# Substitutions in a nanobody against a thioesterase domain-containing protein

The surface this nanobody covers has two parts: the end of a helix with the loop that follows it, and a strand leading into an arginine-rich turn. Both belong to the target, a thioesterase domain-containing protein from Erythrobacteraceae.

Target sequence: MSDTAQFLARSAYATALGIEHARDLQGPGGSEEGQPIMRLDGGDPISGRPGFYHGGAISGLLETTGYAGLRHALIQRGDELPALKPINITVQFLAPAKAGLLLAQARISKLGRRSAHVEIACWQDDRDKPRATALMNVLMVPQD

Starting nanobody: EVQLVESGGGLVQAGGSLRLSCVASGITISDHRMAWYRQPPGNERDWVATIRDTKTIYADSVKGRFTVSRDNAKNTLYLQMNSLEPEDTATYYCWDIDNKIWGQGTLVTVSS

The two are predicted to dock like this:
Amino acid sequence: MSDTAQFLARSAYATALGIEHARDLQGPGGSEEGQPIMRLDGGDPISGRPGFYHGGAISGLLETTGYAGLRHALIQRGDELPALKPINITVQFLAPAKAGLLLAQARISKLGRRSAHVEIACWQDDRDKPRATALMNVLMVPQD
Amino acid sequence: EVQLVESGGGLVQAGGSLRLSCVASGITISDHRMAWYRQPPGNERDWVATIRDTKTIYADSVKGRFTVSRDNAKNTLYLQMNSLEPEDTATYYCWDIDNKIWGQGTLVTVSS
């Protein structure tokens, strides 16, 4: 079981939102080299308005994707895994997200020894037209 | 004495290329997990890339532009940096993950 699958399985928050690893969308056999793609696909799991995802669900997808992506990068880096503590997350809602498949992926813009900067976008039909984006700053505490 | 010594830094224009070297002495690094880090001015050291055997892994910010390699006969780790941007300005360090030893660093300045 991949680290992403274990992370999601242990996250009551991700489970409550219905967030899944979209391994089938990362290419044949689900590449382990690339940033994990996460998804929501269950219509309106936390209703705000009919036919659209609640902003809180979108924010939850972005944050969960950010942590999954950061864990992936830390494993790729090859040093001991630090404890991760949130500093902040800033979400920009760019366009409505209709009920249906919603995808998200992180990009790690900075991976230091004590902090990381994580960019996340979510999209539906077109990755170049994201529904929302987030910027996460994470404190990383060595566990010796 | 075990040492890692980086070289090859300098001033380069945006879009340019530079090749860094990290020469190990007092140890053989051919089968070690080795990494490159960089420290931008006023910041902590940020991870750039890791090499383990023949497998190379890169930070998202440098993928497609940077390549790590090593020459076991020369006990040397390399970082080829292409399409350099001003954001790549930093002191670059090699890191032996297995022995937990840093090099002393080499400064790269990318001018706009």

All structures and binding effects here are computed, and only experiments could confirm them. Each round alters the best design so far, called the template. Substitutions are always in the nanobody, whose numbering is sequential.

## Round 1: aspartate in place of Asn99

Asn99, in CDR3, has no lasting contact with the target. Compared with the starting design, the variant is predicted to enhance affinity, and it becomes the template. Asp99 makes no lasting contact either, so contacts do not explain the gain.

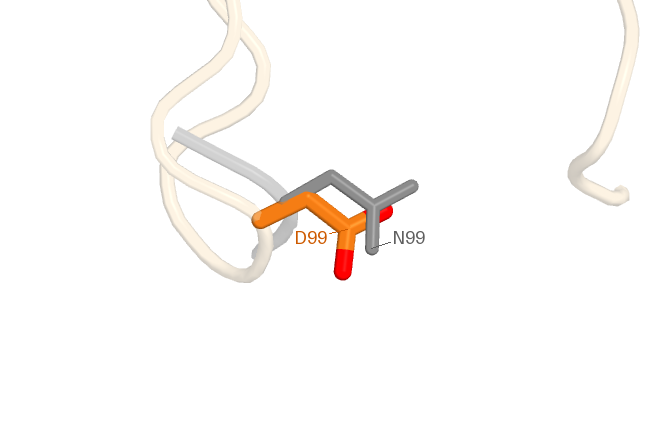
Aspartate in place of Asn99, with the old side chain gray and the new orange; target residues, blue in close-ups, are too distant to appear. Dashes in these pictures mark polar contacts in a single prediction; a bond that most other predictions lack is treated as absent in the text.

## Round 2: histidine in place of Lys55, lysine of Trp95, aspartate of Ile97

Lys55 in CDR2 forms a salt bridge with target Glu33. In CDR3, Trp95 hydrogen-bonds to target Asp79, and Ile97 rests against target Gly78. Given these substitutions, the model expects greatly diminished binding. No reliable placement emerges, possibly because Asp97 brings like charge near target Asp79.

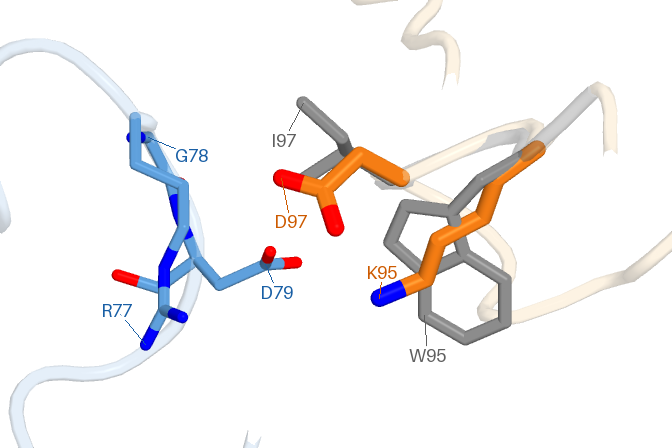
Aspartate in place of Ile97 and lysine in place of Trp95, overlaid on the template's pose beside target Arg77, Gly78 and Asp79.

## Round 3: valine in place of Ile57 and Ile97, phenylalanine of Trp95

Ile57 in CDR2 lies against target Gln76, while Trp95 and Ile97 meet the target loop. Predicted affinity drops sharply, leaving the complex uncertain. Phenylalanine lacks tryptophan's hydrogen-bond donor and valine is shorter than isoleucine; either could matter.

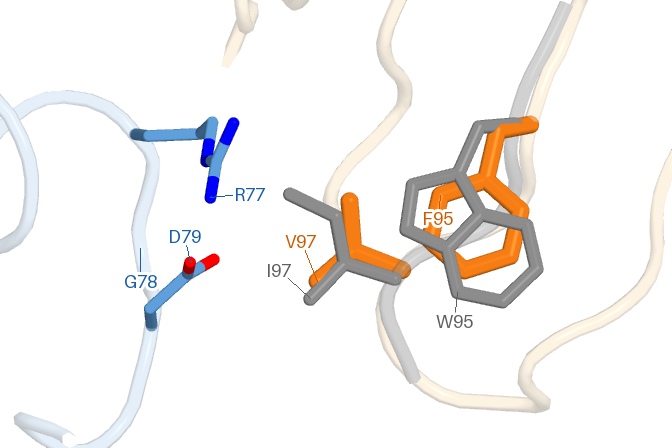
Valine in place of Ile97 and phenylalanine in place of Trp95, with target Arg77, Gly78 and Asp79.

## Round 4: lysine in place of Arg33, histidine of Thr50, tyrosine of Ile97

Arg33 (CDR1) and Thr50 (CDR2) hydrogen-bond to the target backbone at Gly78 and Arg77, respectively, and Ile97 touches that glycine. When it comes to this trio, modelled binding gets much worse. New contacts cannot be assigned, but the added rings may crowd the target loop.

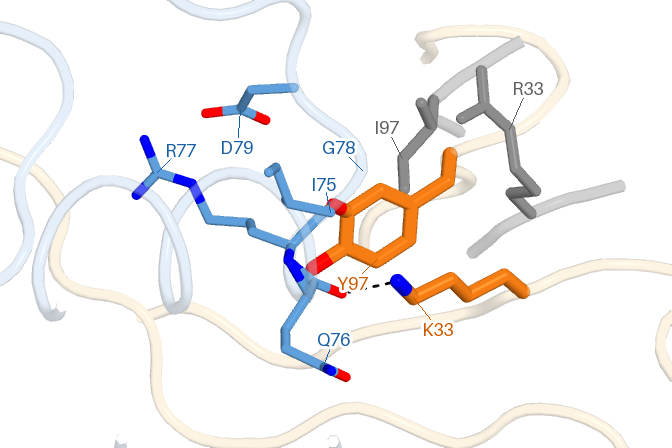
Tyrosine in place of Ile97 and lysine in place of Arg33, with target Ile75 through Asp79.

## Round 5: serine in place of Lys55

Lys55 pairs with target Glu33. Serine is predicted to reduce affinity greatly, with no dependable binding orientation. This template seems to rely on the salt bridge, which a short, neutral side chain cannot supply.

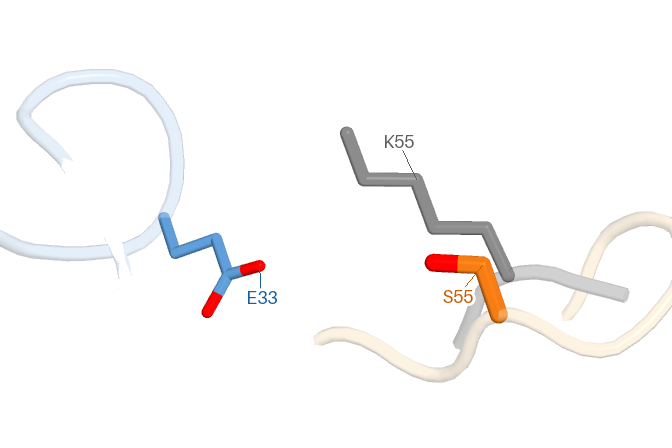
Serine in place of Lys55, with target Glu33.

## Round 6: leucine in place of Ile57, asparagine of Trp95, arginine of Lys100

Ile57 and Trp95 contact target Gln76 and Asp79, and Lys100 in CDR3 forms a salt bridge with target Glu80. The model expects much weaker binding and cannot settle on an arrangement. Asparagine may be too short to replace tryptophan, though its effect is not isolated.

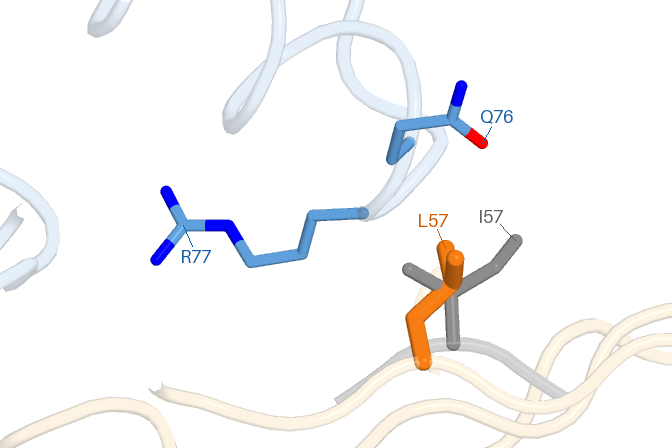
Leucine in place of Ile57, with target Gln76 and Arg77.

## Round 7: asparagine in place of Arg33, isoleucine of Thr50, arginine of Lys100

Arg33 and Thr50 bond to the target backbone, and Lys100 pairs with target Glu80. Predicted affinity falls steeply, and the interface is unresolved. Losing threonine's hydroxyl is one plausible cause.

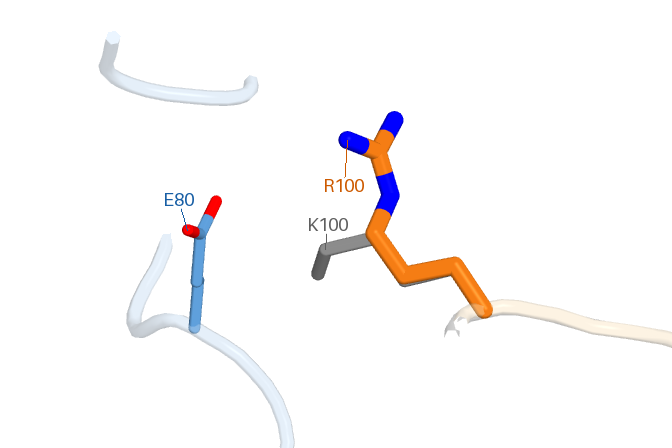
Arginine in place of Lys100, overlaid on the template's pose beside target Glu80.

## Round 8: lysine in place of Arg33

Arg33 hydrogen-bonds to the backbone of target Gly78. With lysine, computed binding stays about where it was, and the round 1 template remains. Lys33 only grazes that glycine, suggesting that the bond is dispensable and that round 4's loss involves its other substitutions.

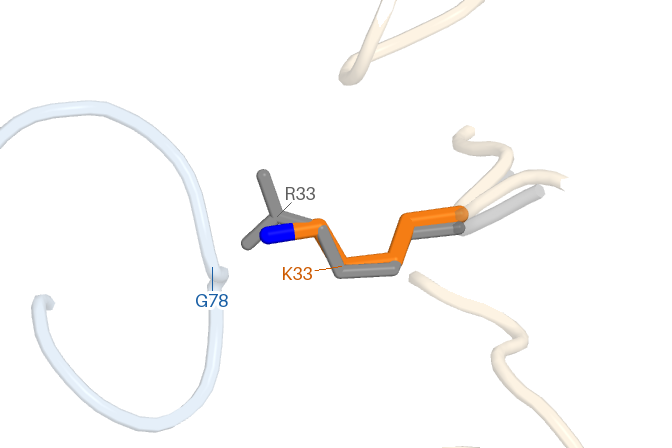
Lysine in place of Arg33, with target Gly78.

## Round 9: aspartate in place of Thr28, lysine of Arg33, phenylalanine of Ile57

Thr28 in CDR1 has no regular partner, while Arg33 and Ile57 contact target Gly78 and Gln76. The combination is predicted to enhance affinity greatly and becomes the template.

Asp28 makes no lasting contact, Lys33 brushes target Gly78, and Phe57 lies against target Gln76. The nanobody's Arg52 gains a hydrogen bond to the backbone of target Ile75. A flat ring may cover the glutamine better, but no single substitution can take the credit.

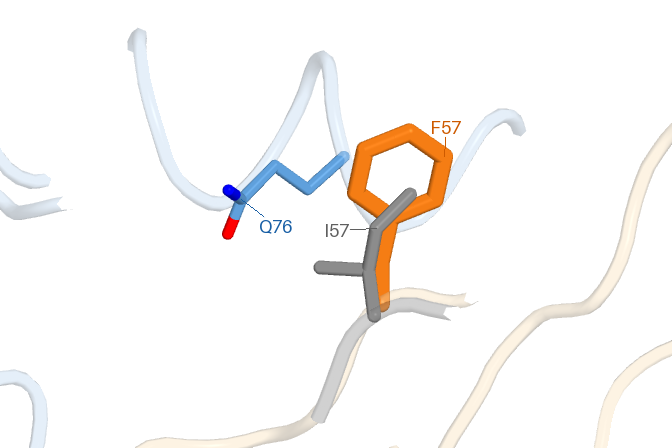
Phenylalanine in place of Ile57, with target Gln76.

## Round 10: arginine in place of Thr50, Trp95 and Lys100

Thr50 and Trp95 bond to target Arg77 and Asp79; Lys100 now scarcely reaches target Glu80. Expected binding is severely diminished, without a trustworthy structure. Among other possibilities, Arg50 may crowd and repel target Arg77.

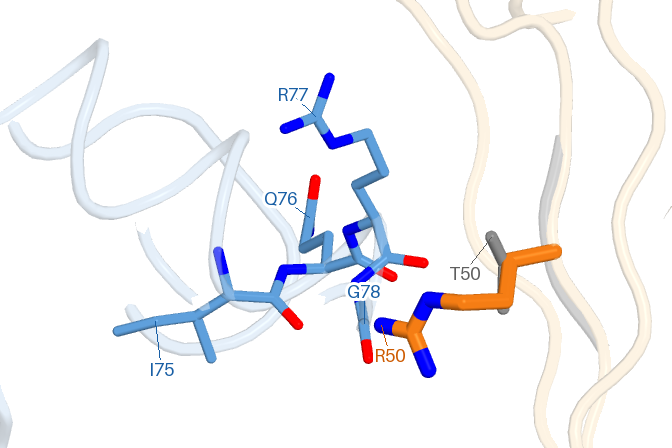
Arginine in place of Thr50, overlaid on the template's pose beside target Ile75 through Gly78.

## Round 11: leucine in place of Phe57

Phe57 covers target Gln76. Predicted affinity for the leucine variant goes down sharply, and its placement is uncertain. Hydrophobicity alone seems insufficient: since earlier templates dock with isoleucine here, shape probably matters.

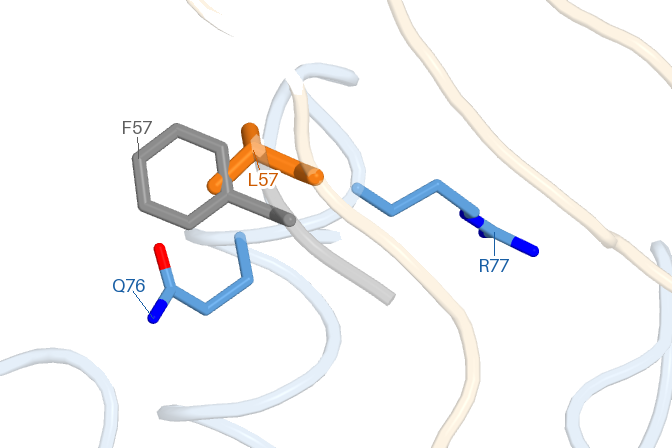
Leucine in place of Phe57, with target Gln76 and Arg77.

## Round 12: lysine in place of Phe57

The ring against target Gln76 gives way to a flexible, charged chain. Modelled binding gets far worse, with no convincing complex. Lysine probably sacrifices packing and may be repelled by target Arg77.

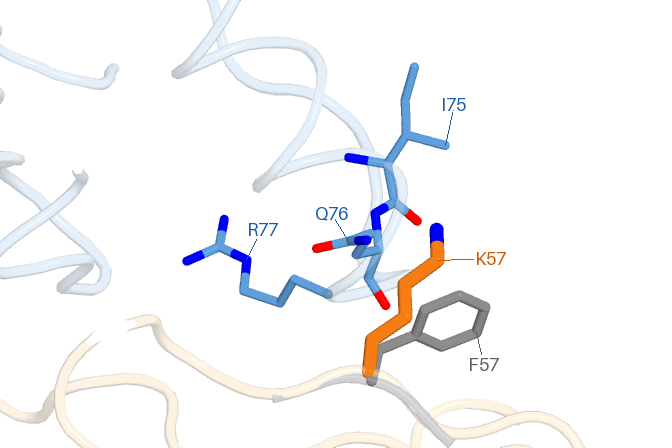
Lysine in place of Phe57, overlaid on the template's pose beside target Ile75, Gln76 and Arg77.

## Round 13: leucine in place of Arg52

Arg52 in CDR2 bonds to the backbone of target Ile75. Leucine is predicted to roughly preserve affinity, and the template is kept. Leu52 has no persistent contact, Lys33 settles against target Gly78, and framework Tyr37 loses its packing with target Arg113. The Arg52 bond appears optional.

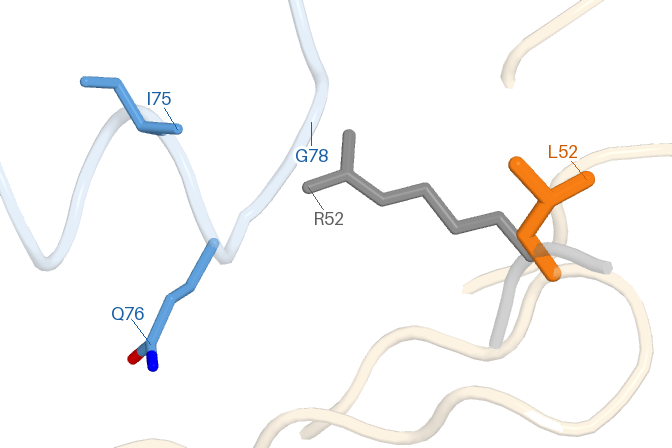
Leucine in place of Arg52, with target Ile75, Gln76 and Gly78.

## Round 14: glutamine in place of Arg52, serine of Lys55, tyrosine of Phe57

Arg52 and Phe57 contact target Ile75 and Gln76, while Lys55 has no stable partner in this template. The model expects essentially unaltered binding, so nothing is carried forward.

Tyr57 keeps the packing against target Gln76, Lys33 closes on target Gly78, and neither Gln52 nor Ser55 holds a contact. Unlike in round 5, serine removes no salt bridge, which may explain why it is tolerated.

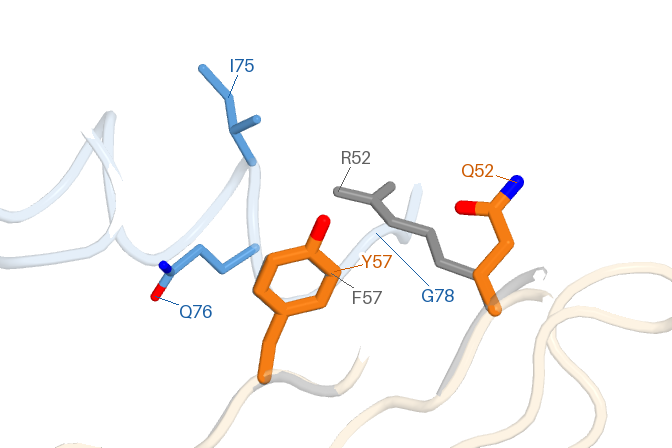
Tyrosine in place of Phe57 and glutamine in place of Arg52, with target Ile75, Gln76 and Gly78.

## Round 15: leucine in place of Lys33, asparagine of Phe57, tyrosine of Lys100

The lysines skim target Gly78 and Glu80, and Phe57 rests on target Gln76. Predicted affinity plunges, leaving no reliable contacts to inspect. Loss of the ring at 57 would fit rounds 11 and 12, although the other substitutions may contribute.

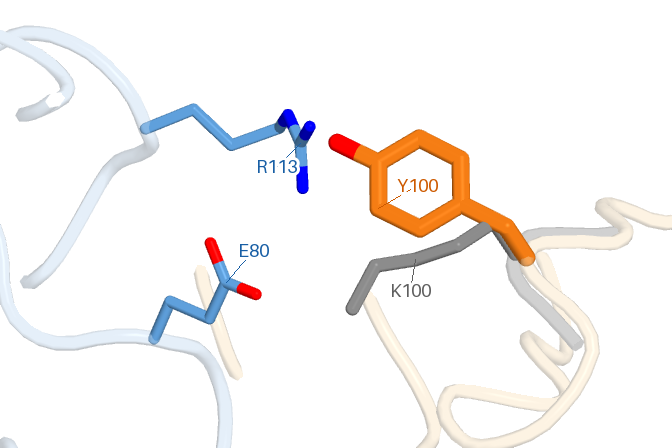
Tyrosine in place of Lys100, overlaid on the template's pose beside target Glu80 and Arg113.

## Round 16: serine in place of Thr50, tyrosine of Trp95, glycine of Lys100

Thr50 both bonds to and presses against target Arg77, Trp95 bonds to target Asp79, and Lys100 grazes target Glu80. Computed binding gets much worse, and the docking is uncertain. Serine and tyrosine can still donate hydrogen bonds, so exact fit may matter, or glycine may loosen CDR3.

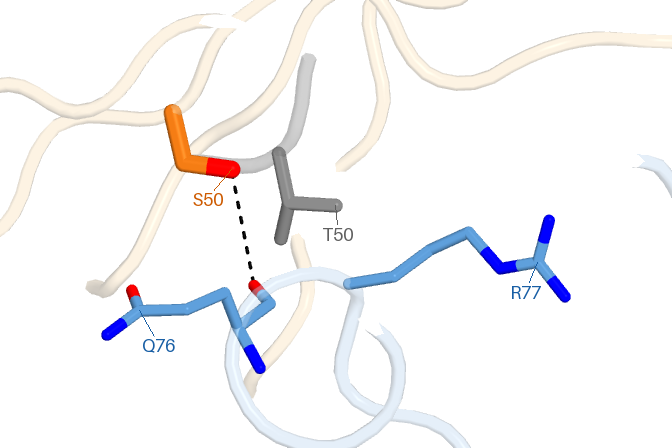
Serine in place of Thr50, with target Gln76 and Arg77.

## The resulting design

The round 9 design is the best overall, with far better predicted binding than the start. It carries Asp28, Lys33, Phe57 and Asp99.

Final sequence: EVQLVESGGGLVQAGGSLRLSCVASGIDISDHKMAWYRQPPGNERDWVATIRDTKTFYADSVKGRFTVSRDNAKNTLYLQMNSLEPEDTATYYCWDIDDKIWGQGTLVTVSS

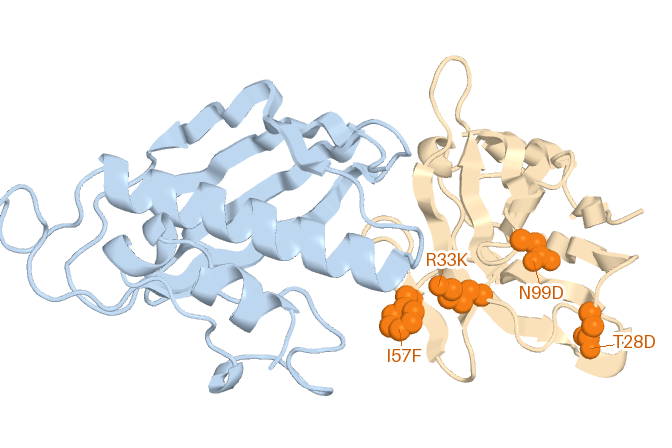
The final complex, with the target pale blue, the nanobody pale orange and the substituted side chains as orange spheres.

## What this target wants

The predictions favor an acidic framework patch facing the target's basic strand and turn. Nanobody Glu44 and Asp46 pair with target Lys110, Arg45 and Trp47 make backbone bonds to target Arg113 and Leu111, and Asp60 and Trp102 lie against target Arg107 and Arg113. These positions are never varied, so their importance is inferred from structure.

At the helix end and loop, the predictions favor an aromatic ring at nanobody position 57 over target Gln76, threonine at 50 against target Arg77, Tyr37 and Trp95 as donors to target Asp79, and hydrophobic Ile97 alongside. Every variant altering 50, 95 or 97 fares badly, though always with other substitutions present.

Positions 33 and 52 appear more forgiving. The predictions argue against leucine or lysine at 57, and against removing Lys55 while it pairs with target Glu33.